Side-chain swaps in an antibody Fv against a phage tail assembly chaperone

The target is a phage tail assembly chaperone protein, or possibly one domain of it: MPIAYTWQFDSLDVFPTYQTVTDAVESMHWRLTADDGLGHQAQAYGEQKTGPIDVNDFIPYDDLTLADVQGWCETQMGPDLDAVKAVLVGQINEQISPTVVSLPPPW

The starting binder is an antibody Fv with a heavy and a light chain: VH: EVQLVESGGGVVQPGGSLRLSCAASGFTFSNNEMHWVRQAPGKGLEWVSVISPDGSSTYYADSVKGRFSISRDDSKNSLYLQMNSLRTEDTALYYCAKSFRFRFKKDFPGPIFMKVWGQGTTVTVSS VL: QSVLTQPPSASGTPGQRVTISCSGSSSNIGSNSVNWYQQLPGTAPKLLIYSNSNRPSGVPDRFSGSKSGTSASLAISGLQSEDEADYYCAAWDSSNRWVFGGGTKLTVL

Backbone model:
Amino acid sequence: MPIAYTWQFDSLDVFPTYQTVTDAVESMHWRLTADDGLGHQAQAYGEQKTGPIDVNDFIPYDDLTLADVQGWCETQMGPDLDAVKAVLVGQINEQISPTVVSLPPPW
Amino acid sequence: EVQLVESGGGVVQPGGSLRLSCAASGFTFSNNEMHWVRQAPGKGLEWVSVISPDGSSTYYADSVKGRFSISRDDSKNSLYLQMNSLRTEDTALYYCAKSFRFRFKKDFPGPIFMKVWGQGTTVTVSS
Amino acid sequence: QSVLTQPPSASGTPGQRVTISCSGSSSNIGSNSVNWYQQLPGTAPKLLIYSNSNRPSGVPDRFSGSKSGTSASLAISGLQSEDEADYYCAAWDSSNRWVFGGGTKLTVL
């Protein structure tokens, strides 16, 4: 079963007023969950700024979708997204085959 | 194309000051931690300093603490290192580098790696 | 204050497998991911391995990394003449600083 990746955004930081627009997203508090469908999960999270805000290509806050924000976040991460995913896979593999485990005493 | 270009190196006497700059292009500068790493002639790599993406956190190697100050100006896509009270052992090639940081599962920092490096600028401190 | 310990040199012949060790402490390698950097003569360091064992795009799969306890290892299989370089391990330390190994000069004989 391939790893499934799910994006969530805990919050978005906005400029309440930015040039001619309101509630323009400045930062995205992202969360990415990897799930192997076999009972193993790993999760990463962080912050990404949207970069320059183009008021001429603006989506009002109440019209934003997960897909919109996910697209911005993935664009800003660029190649670093592959690194995030690779680390999450490593965390899942460690759960499947831990290098060190703690056992109770055999008595 | 992601690029980092250092400048501001030169020859100074002990006790002198220099300000290094690192010009960034090809990425949203404010999303990245930025580092200075140095390498004395014929020696290994020595980390010098890091600044957080928003500039609120800075950390320094013990060898430079109190003498060097890292800063950034996101409006100019530039990283700086102000070096005061320079010593001969500060003689090195100074690199800037960017890293990507994230967290996982708990509040512990995730892996940090300096993927993109500049070519370096040479600082020589001699009498 | 923590210094990661690497052998100062290593060597091999083309086609062989060479390993480079990196020894640290619980405050750095024991608690944090290990990165490896390759530095060819006269060039800036290049990220070779991140997060203990991951390769960035463009790094051949003959380079591999591993971590056990407070130690890490870089392995190079199928050694080639262009692998002649200096290699550094690095990790974050709980004292809020990066620490590097002293570097290993790899010679391809």
């Amino acid at each position: 079963m391939p790893i499934a990746y799910t994006w969530q955004f805990d919050s978005l930081d906005v400029f309440p007023t930015y040039q001619t627009v309101t509630d323009a997203v400045e930062s995205m508090h992202w969360r990415l969950t990897a799930d192997d469908g076999l009972g193993h999960q790993a999760q990463a999270y962080g912050e990404q700024k949207t970069g320059p805000i183009d008021v001429n290509d603006f989506i009002p806050y109440d019209d934003l979708t997960l897909a919109d924000v996910q697209g911005w976040c993935e664009t800003q991460m660029g190649p670093d997204l592959d690194a995030v995913k690779a680390v999450l896979v490593g965390q899942i593999n460690e759960q499947i085959s831990p290098t060190v485990v703690s056992l109770p005493p055999p008595w | 194309e992601v690029q980092l270009v250092e400048s501001g190196g030169g020859v100074v006497q002990p006790g002198g000051s220099l300000r290094l700059s690192c010009a960034a292009s090809g990425f949203t500068f404010s999303n990245n931690e930025m580092h200075w790493v140095r390498q004395a002639p014929g020696k290994g790599l020595e980390w010098v300093s890091v600044i957080s993406p928003d500039g609120s956190s800075t950390y320094y190697a013990d060898s430079v603490k109190g003498r060097f100050s890292i800063s950034r100006d996101d409006s100019k896509n530039s990283l700086y290192l102000q070096m005061n009270s320079l010593r001969t052992e500060d003689t090195a090639l100074y690199y800037c580098a960017k890293s990507f940081r994230f967290r996982f599962k708990k509040d512990f920092p995730g892996p940090i790696f300096m993927k993109v490096w500049g070519q370096g600028t040479t600082v020589t401190v001699s009498s | 204050q923590s210094v990661l310990t690497q052998p100062p040199s290593a060597s091999g012949t083309p086609g062989q497998r060479v390993t480079i060790s990196c020894s640290g402490s619980s405050s750095n390698i024991g608690s944090n991911s290990v990165n490896w950097y390759q530095q060819l003569p006269g060039t800036a360091p290049k990220l070779l391995i991140y997060s203990n064992s991951n390769r960035p795009s463009g790094v051949p799969d003959r380079f591999s990394g591993s971590k056990s306890g407070t130690s890490a290892s870089l392995a190079i299989s199928g050694l080639q003449s262009e692998d002649e370089a200096d290699y550094y391990c690095a990790a974050w330390d709980s004292s809020n600083r990066w620490v590097f190994g002293g570097g290993t000069k790899l010679t391809v004989l």

The site combines a helical stretch of the target, from Thr75 to Gln91, with strands carrying Trp30, Ala44, Tyr45, Gln48 and Lys49. Heavy CDR-H3 spans both parts, while CDR-H1 meets target Gln48, Lys49 and Gln76. Numbering is sequential along each chain, and binder residues are marked heavy or light. All structures and binding effects here are computed, and none is measured. Each variant is compared with the parent, the best design so far.

Variant 1 is light Tyr50Thr, at a framework position where the tyrosine packs against target Ala83. Predicted affinity increases, and this becomes the parent. The threonine only grazes target Ala83 and Val87, but heavy Val2 now reaches target Pro79, and heavy Thr28 gains packing on target Gly51 and a backbone hydrogen bond to Gln76. Heavy Ser30 leaves target Lys49. Removing the bulky ring may let the whole Fv settle more comfortably.

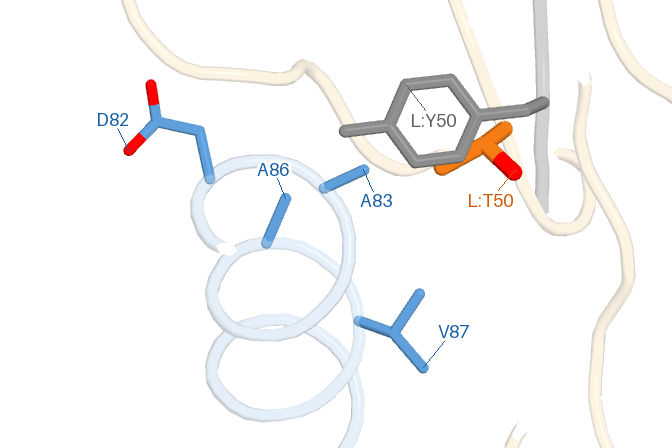
Light Tyr50Thr, with the old side chain in gray, the new one in orange, and target Asp82, Ala83, Ala86 and Val87 in blue. Throughout, dashed lines are the polar contacts of just the one model drawn; a bond that most other predictions lack is treated as absent in the text.

Variant 2 is heavy Val116Gln, in CDR-H3, where the valine rests on target Pro79. Predicted affinity decreases, so the parent stays. Glutamine hardly reaches target Pro79 or Asp80. Heavy Lys115 also loses target Pro79, heavy Phe113 loses target Asp80, and the new heavy Thr28 hydrogen bond goes. Replacing a compact, branched residue with a long polar one probably unsettles its neighbors.

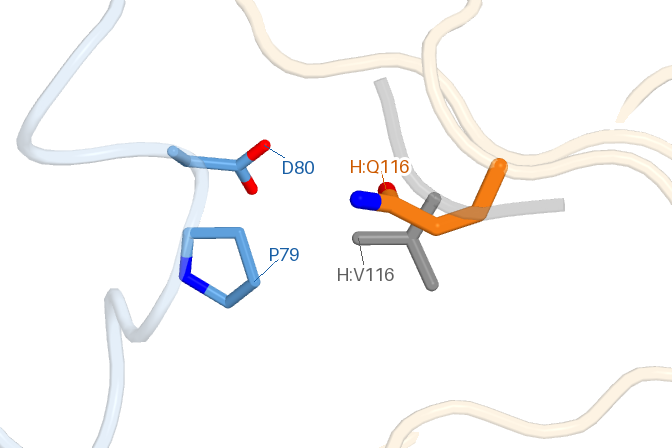
Heavy Val116Gln beside target Pro79 and Asp80.

Variant 3 combines heavy Phe104His in CDR-H3 with light Ser51Phe and Ser57Arg in CDR-L2. In the parent, heavy Phe104 packs on target Val87 and Gln91, light Ser51 on target Val87, and light Ser57 on target Asp82. The result is a large decrease in predicted affinity, and the swaps are dropped. Both new rings touch target Val87, the histidine hydrogen-bonds to Gln91, and the arginine forms a salt bridge with Asp82. Elsewhere, losses include heavy Phe100 on target Trp30 and heavy Val2 on target Pro79. The new polar bonds may not repay the disturbed packing, though no single swap can be blamed.

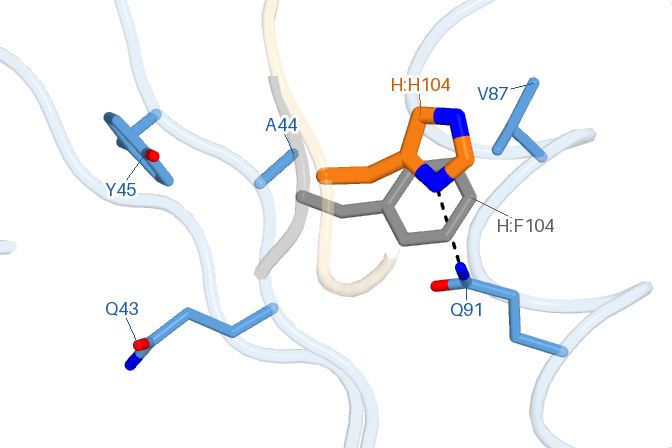
Heavy Phe104His with target Ala44, Tyr45, Val87 and Gln91.

Variant 4 makes heavy Gly26Asn, Asn32Asp and Phe100Met. The first two sit in CDR-H1 and just brush target Thr75 and Asp80, respectively. Heavy Phe100, in CDR-H3, nestles among target Trp30, Met77, Asp80 and Val84. Predicted affinity decreases sharply, and the parent is kept. The complex has no reliable modelled arrangement, so new contacts cannot be read. Losing the ring could hurt, as could placing an acid near target Asp80.

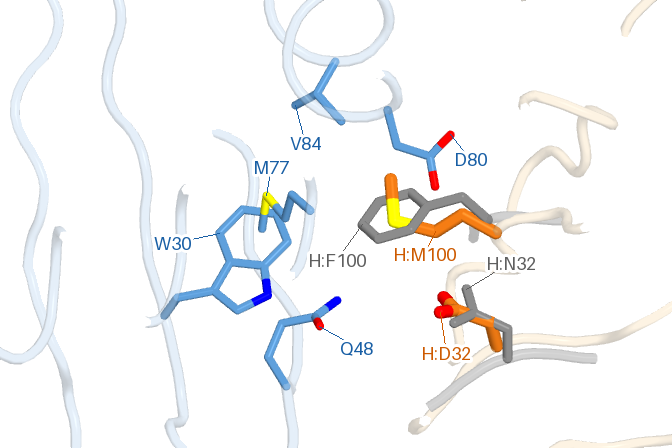
Heavy Phe100Met and Asn32Asp laid onto the parent's pose, near target Trp30, Met77, Asp80 and Val84.

Variant 5 is heavy Phe100Trp alone, changing the ring that lies against target Trp30, Met77, Asp80 and Val84. Again predicted affinity decreases greatly, and the swap is discarded. No dependable pose emerges. Tryptophan is still aromatic, so this pocket probably depends on size and shape, with too little room for the larger ring.

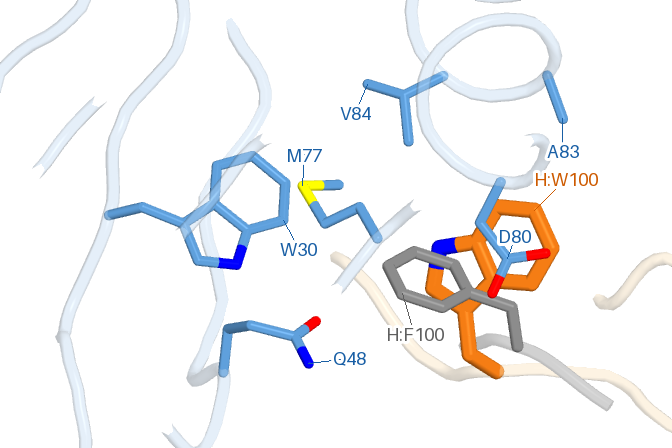
Heavy Phe100Trp among target Trp30, Met77, Asp80 and Val84.

Variant 6 is heavy Arg103Tyr, in CDR-H3. The arginine packs on target Tyr45 and hydrogen-bonds to it, both backbone to backbone and through a further bond. Predicted affinity is about unchanged, and the parent stands. Tyrosine gives up the further bond but keeps the packing and backbone pairing, which suggests that these matter more than the charge.

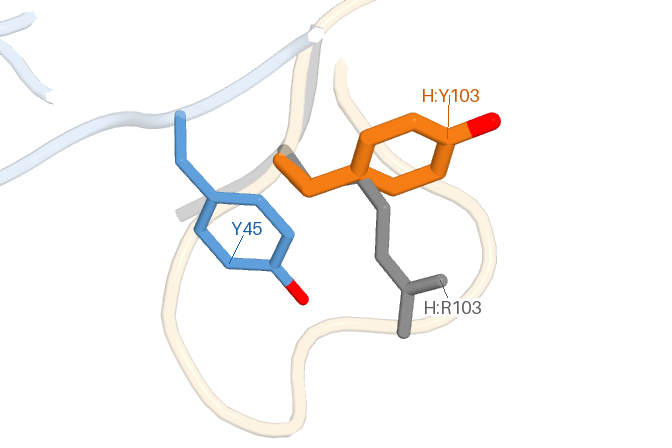
Heavy Arg103Tyr against target Tyr45.

Variant 7 joins heavy Arg103Tyr to heavy Phe104Leu and Lys115Arg, all in CDR-H3. The old residues touch target Tyr45, target Val87 and Gln91, and target Pro79, respectively. Predicted affinity increases, and all three swaps pass into the new parent. The tyrosine keeps the backbone pairing, while leucine retains its predecessor's partners and adds target Ala44. Arginine packs on target Pro79 and hydrogen-bonds to its backbone, although heavy Val116 loses that proline. Since the tyrosine was neutral alone, the gain plausibly involves the leucine's fit between strand and helix, the arginine's bond, or the combination.

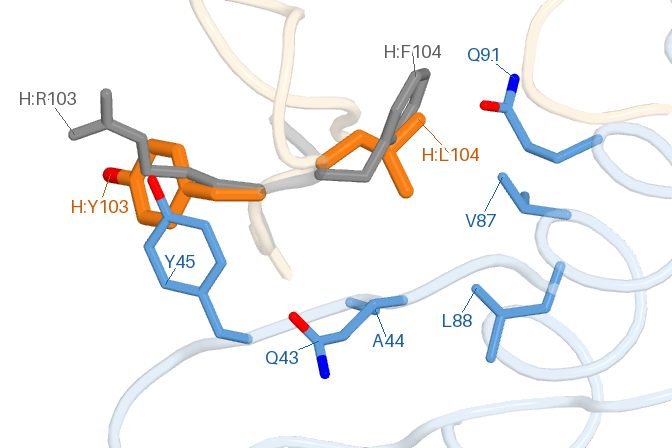
Heavy Phe104Leu and Arg103Tyr with target Ala44, Tyr45, Val87 and Gln91.

Variant 8 brings heavy Phe27Tyr and Asn31Asp in CDR-H1 together with heavy Phe102Trp in CDR-H3. Heavy Phe27 skims target Gln76, and heavy Asn31 packs on target Gln48 and Lys49, bonding to the latter's backbone. Heavy Phe102 lies against target Trp30, Ala44, Val84 and Val87. A steep decrease in predicted affinity leaves the parent in place. All three replacements keep their partners, and the aspartate adds a hydrogen bond to target Gln48, but heavy Leu104 loses target Ala44. Crowding by tryptophan is possible, yet the contacts do not explain so large an effect.

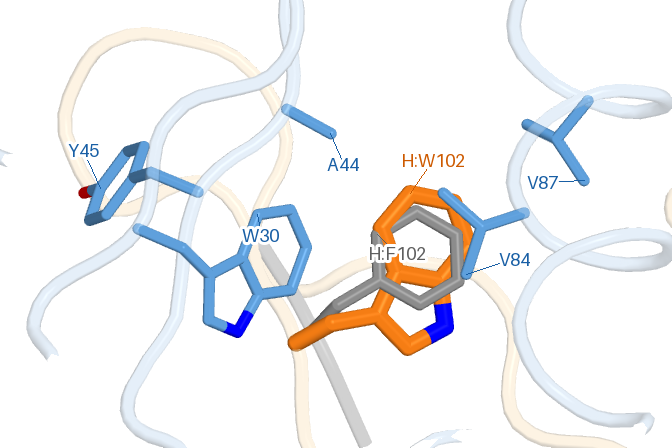
Heavy Phe102Trp among target Trp30, Ala44, Val84 and Val87.

Variant 9 is light Thr50Val, where the threonine sits at the edge of contact with target Ala83 and Val87. With this swap predicted affinity increases, giving a new parent. Valine now packs on target Val87. It has nearly the shape of threonine, with a methyl in place of the hydroxyl, so it likely suits this nonpolar helix face without restoring the bulk of tyrosine.

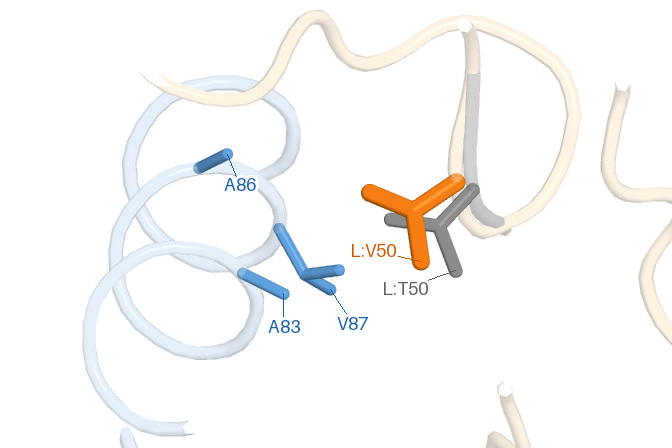
Light Thr50Val facing target Ala83, Ala86 and Val87.

Variant 10 is heavy Ser99Asp, at a CDR-H3 position with no lasting target contact. Predicted affinity holds about level, and the serine stays. Aspartate finds no partner on the target either, which probably explains why its charge makes little difference.

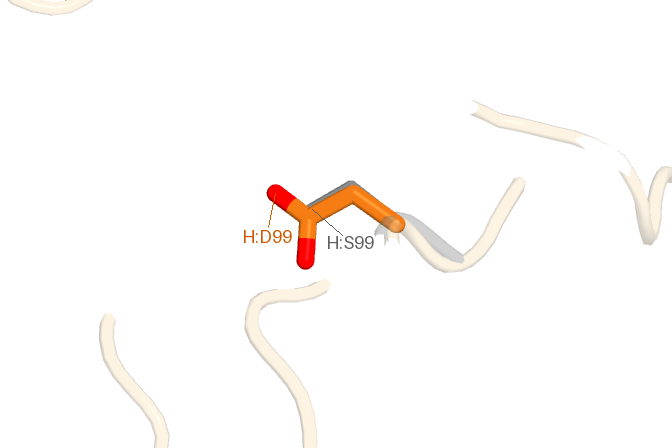
Heavy Ser99Asp, with no target residue near enough to be drawn.

Variant 11 is heavy Asn31Thr, replacing the residue that packs on target Gln48 and Lys49 and bonds to the Lys49 backbone. There is little change in predicted affinity, and the swap is not kept. Threonine retains only the packing on target Lys49, so the lost hydrogen bond seems to be worth little, perhaps because water can take its place.

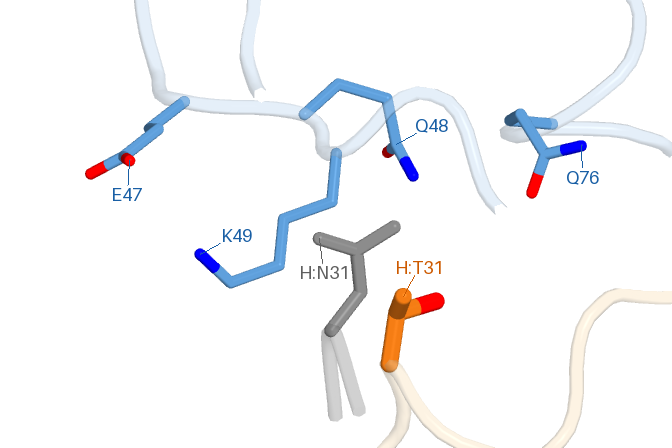
Heavy Asn31Thr near target Gln48, Lys49 and Gln76.

Variant 12 is heavy Tyr103Met, where the tyrosine packs on target Tyr45 and pairs with its backbone. Predicted affinity stays much the same, as does the parent. Methionine preserves both interactions, and heavy Thr28 gains a hydrogen bond to the backbone of target Thr50. Arginine, tyrosine and methionine all serve here, presumably because each can lie along the target ring while the backbone does the bonding.

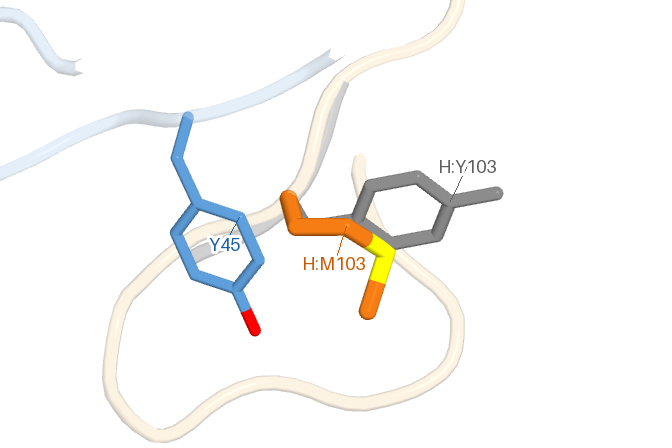
Heavy Tyr103Met against target Tyr45.

Variant 13 combines heavy Phe102Arg, Tyr103Trp and Arg115Trp. Heavy Phe102 occupies the patch formed by target Trp30, Ala44, Val84 and Val87, and heavy Tyr103 pairs with target Tyr45. Heavy Arg115 holds target Pro79 and, in this parent, forms a salt bridge with target Asp82. Predicted affinity decreases by a wide margin, and the parent remains. The Fv cannot be placed with confidence. Burying a charge in the nonpolar patch and removing the salt bridge are both plausible causes, but they cannot be separated from each other or from the third swap.

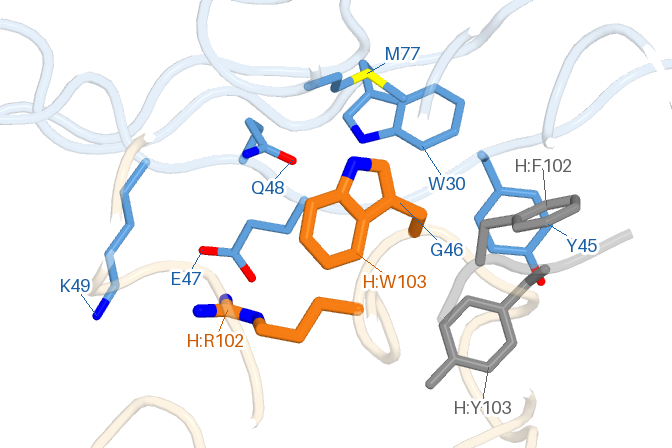
Heavy Tyr103Trp and Phe102Arg overlaid on the parent's pose, near target Trp30, Tyr45, Glu47 and Met77.

Variant 14 makes heavy Phe100Pro, heavy Phe113Tyr and light Ser57Phe. Heavy Phe100 fills its pocket by target Trp30, Met77, Asp80 and Val84, and heavy Phe113 packs on target Asp80 and Ala83. Light Ser57 makes a backbone hydrogen bond to target Asp82. The decrease in predicted affinity is large, and none is carried forward. Proline keeps only target Asp80, tyrosine keeps only Ala83, and the new phenylalanine packs on Asp82 without the bond. The CDR-H1 contacts also shift. An emptied pocket is a likely contributor, consistent with the other swaps at heavy position 100.

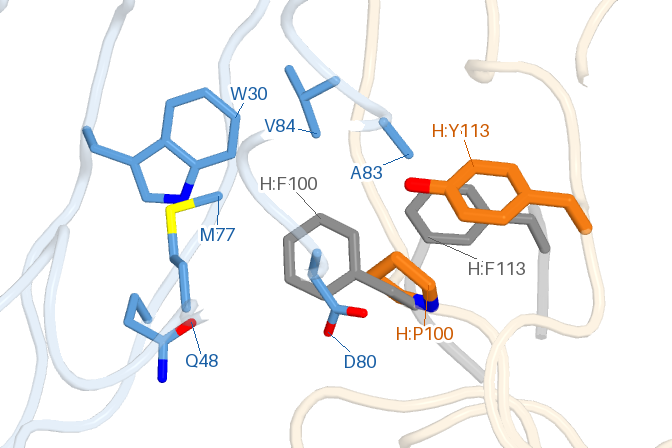
Heavy Phe100Pro and Phe113Tyr with target Trp30, Met77, Asp80, Ala83 and Val84.

Variant 15 is heavy Lys98Gly, Phe102Leu and Tyr103Arg, all in CDR-H3. The lysine forms a salt bridge with target Asp80, the phenylalanine covers target Trp30, Ala44, Val84 and Val87, and the tyrosine pairs with target Tyr45. Predicted affinity decreases, and the parent is retained. Glycine loses the salt bridge, and neither the leucine nor heavy Phe100 reaches target Trp30. The light chain loses contacts too, while CDR-H1 gains some. Arginine keeps the Tyr45 pairing and was tolerated earlier, so the other two swaps are the likelier causes.

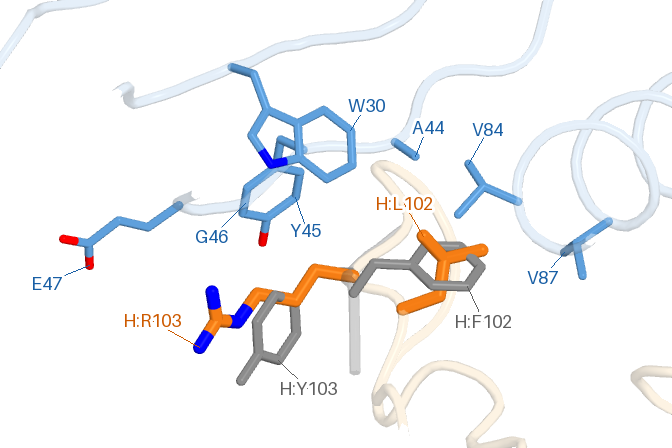
Heavy Phe102Leu and Tyr103Arg with target Trp30, Ala44, Tyr45, Val84 and Val87.

The best design overall is variant 9, which differs from the start by light Tyr50Val and heavy Arg103Tyr, Phe104Leu and Lys115Arg. Its interface is confidently modelled, and its predicted affinity shows a large increase over the start. Its sequence is: VH: EVQLVESGGGVVQPGGSLRLSCAASGFTFSNNEMHWVRQAPGKGLEWVSVISPDGSSTYYADSVKGRFSISRDDSKNSLYLQMNSLRTEDTALYYCAKSFRFYLKKDFPGPIFMRVWGQGTTVTVSS VL: QSVLTQPPSASGTPGQRVTISCSGSSSNIGSNSVNWYQQLPGTAPKLLIVSNSNRPSGVPDRFSGSKSGTSASLAISGLQSEDEADYYCAAWDSSNRWVFGGGTKLTVL

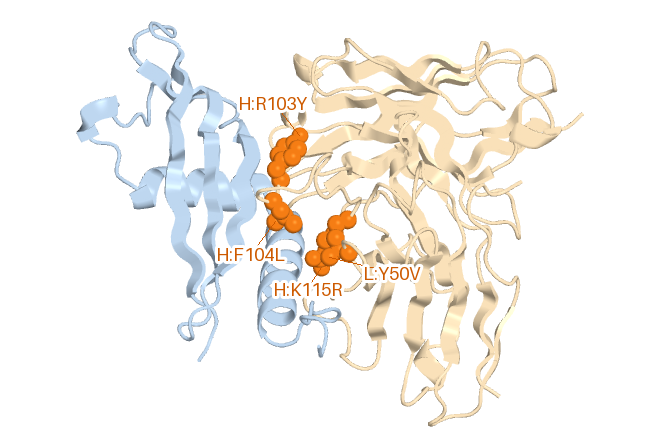
The final complex, with the target in pale blue, the binder in pale orange and the side chains that differ from the start as orange spheres.

For this target, the predictions favor closely fitted nonpolar side chains over Trp30, Ala44, Met77, Val84 and Val87. Phenylalanines at heavy 100 and 102 form that core. Every variant altering either fares worse, although only heavy Phe100Trp is tested alone. Beside them, the predictions favor a small nonpolar residue at light 50, and the best design has leucine at heavy 104. Heavy 103 should keep its backbone paired with target Tyr45 but accepts several long or aromatic side chains.

At the rim, the favored design sets heavy Lys98 and Arg115 against target Asp80 and Asp82, though neither salt bridge is tested in isolation. Heavy 116 prefers valine to glutamine, while heavy 31 and 99 tolerate the single swaps tried. The predictions argue against enlarging, shrinking or charging the core residues, against a bulky ring at light 50, and against adding polar bonds at the expense of nonpolar packing.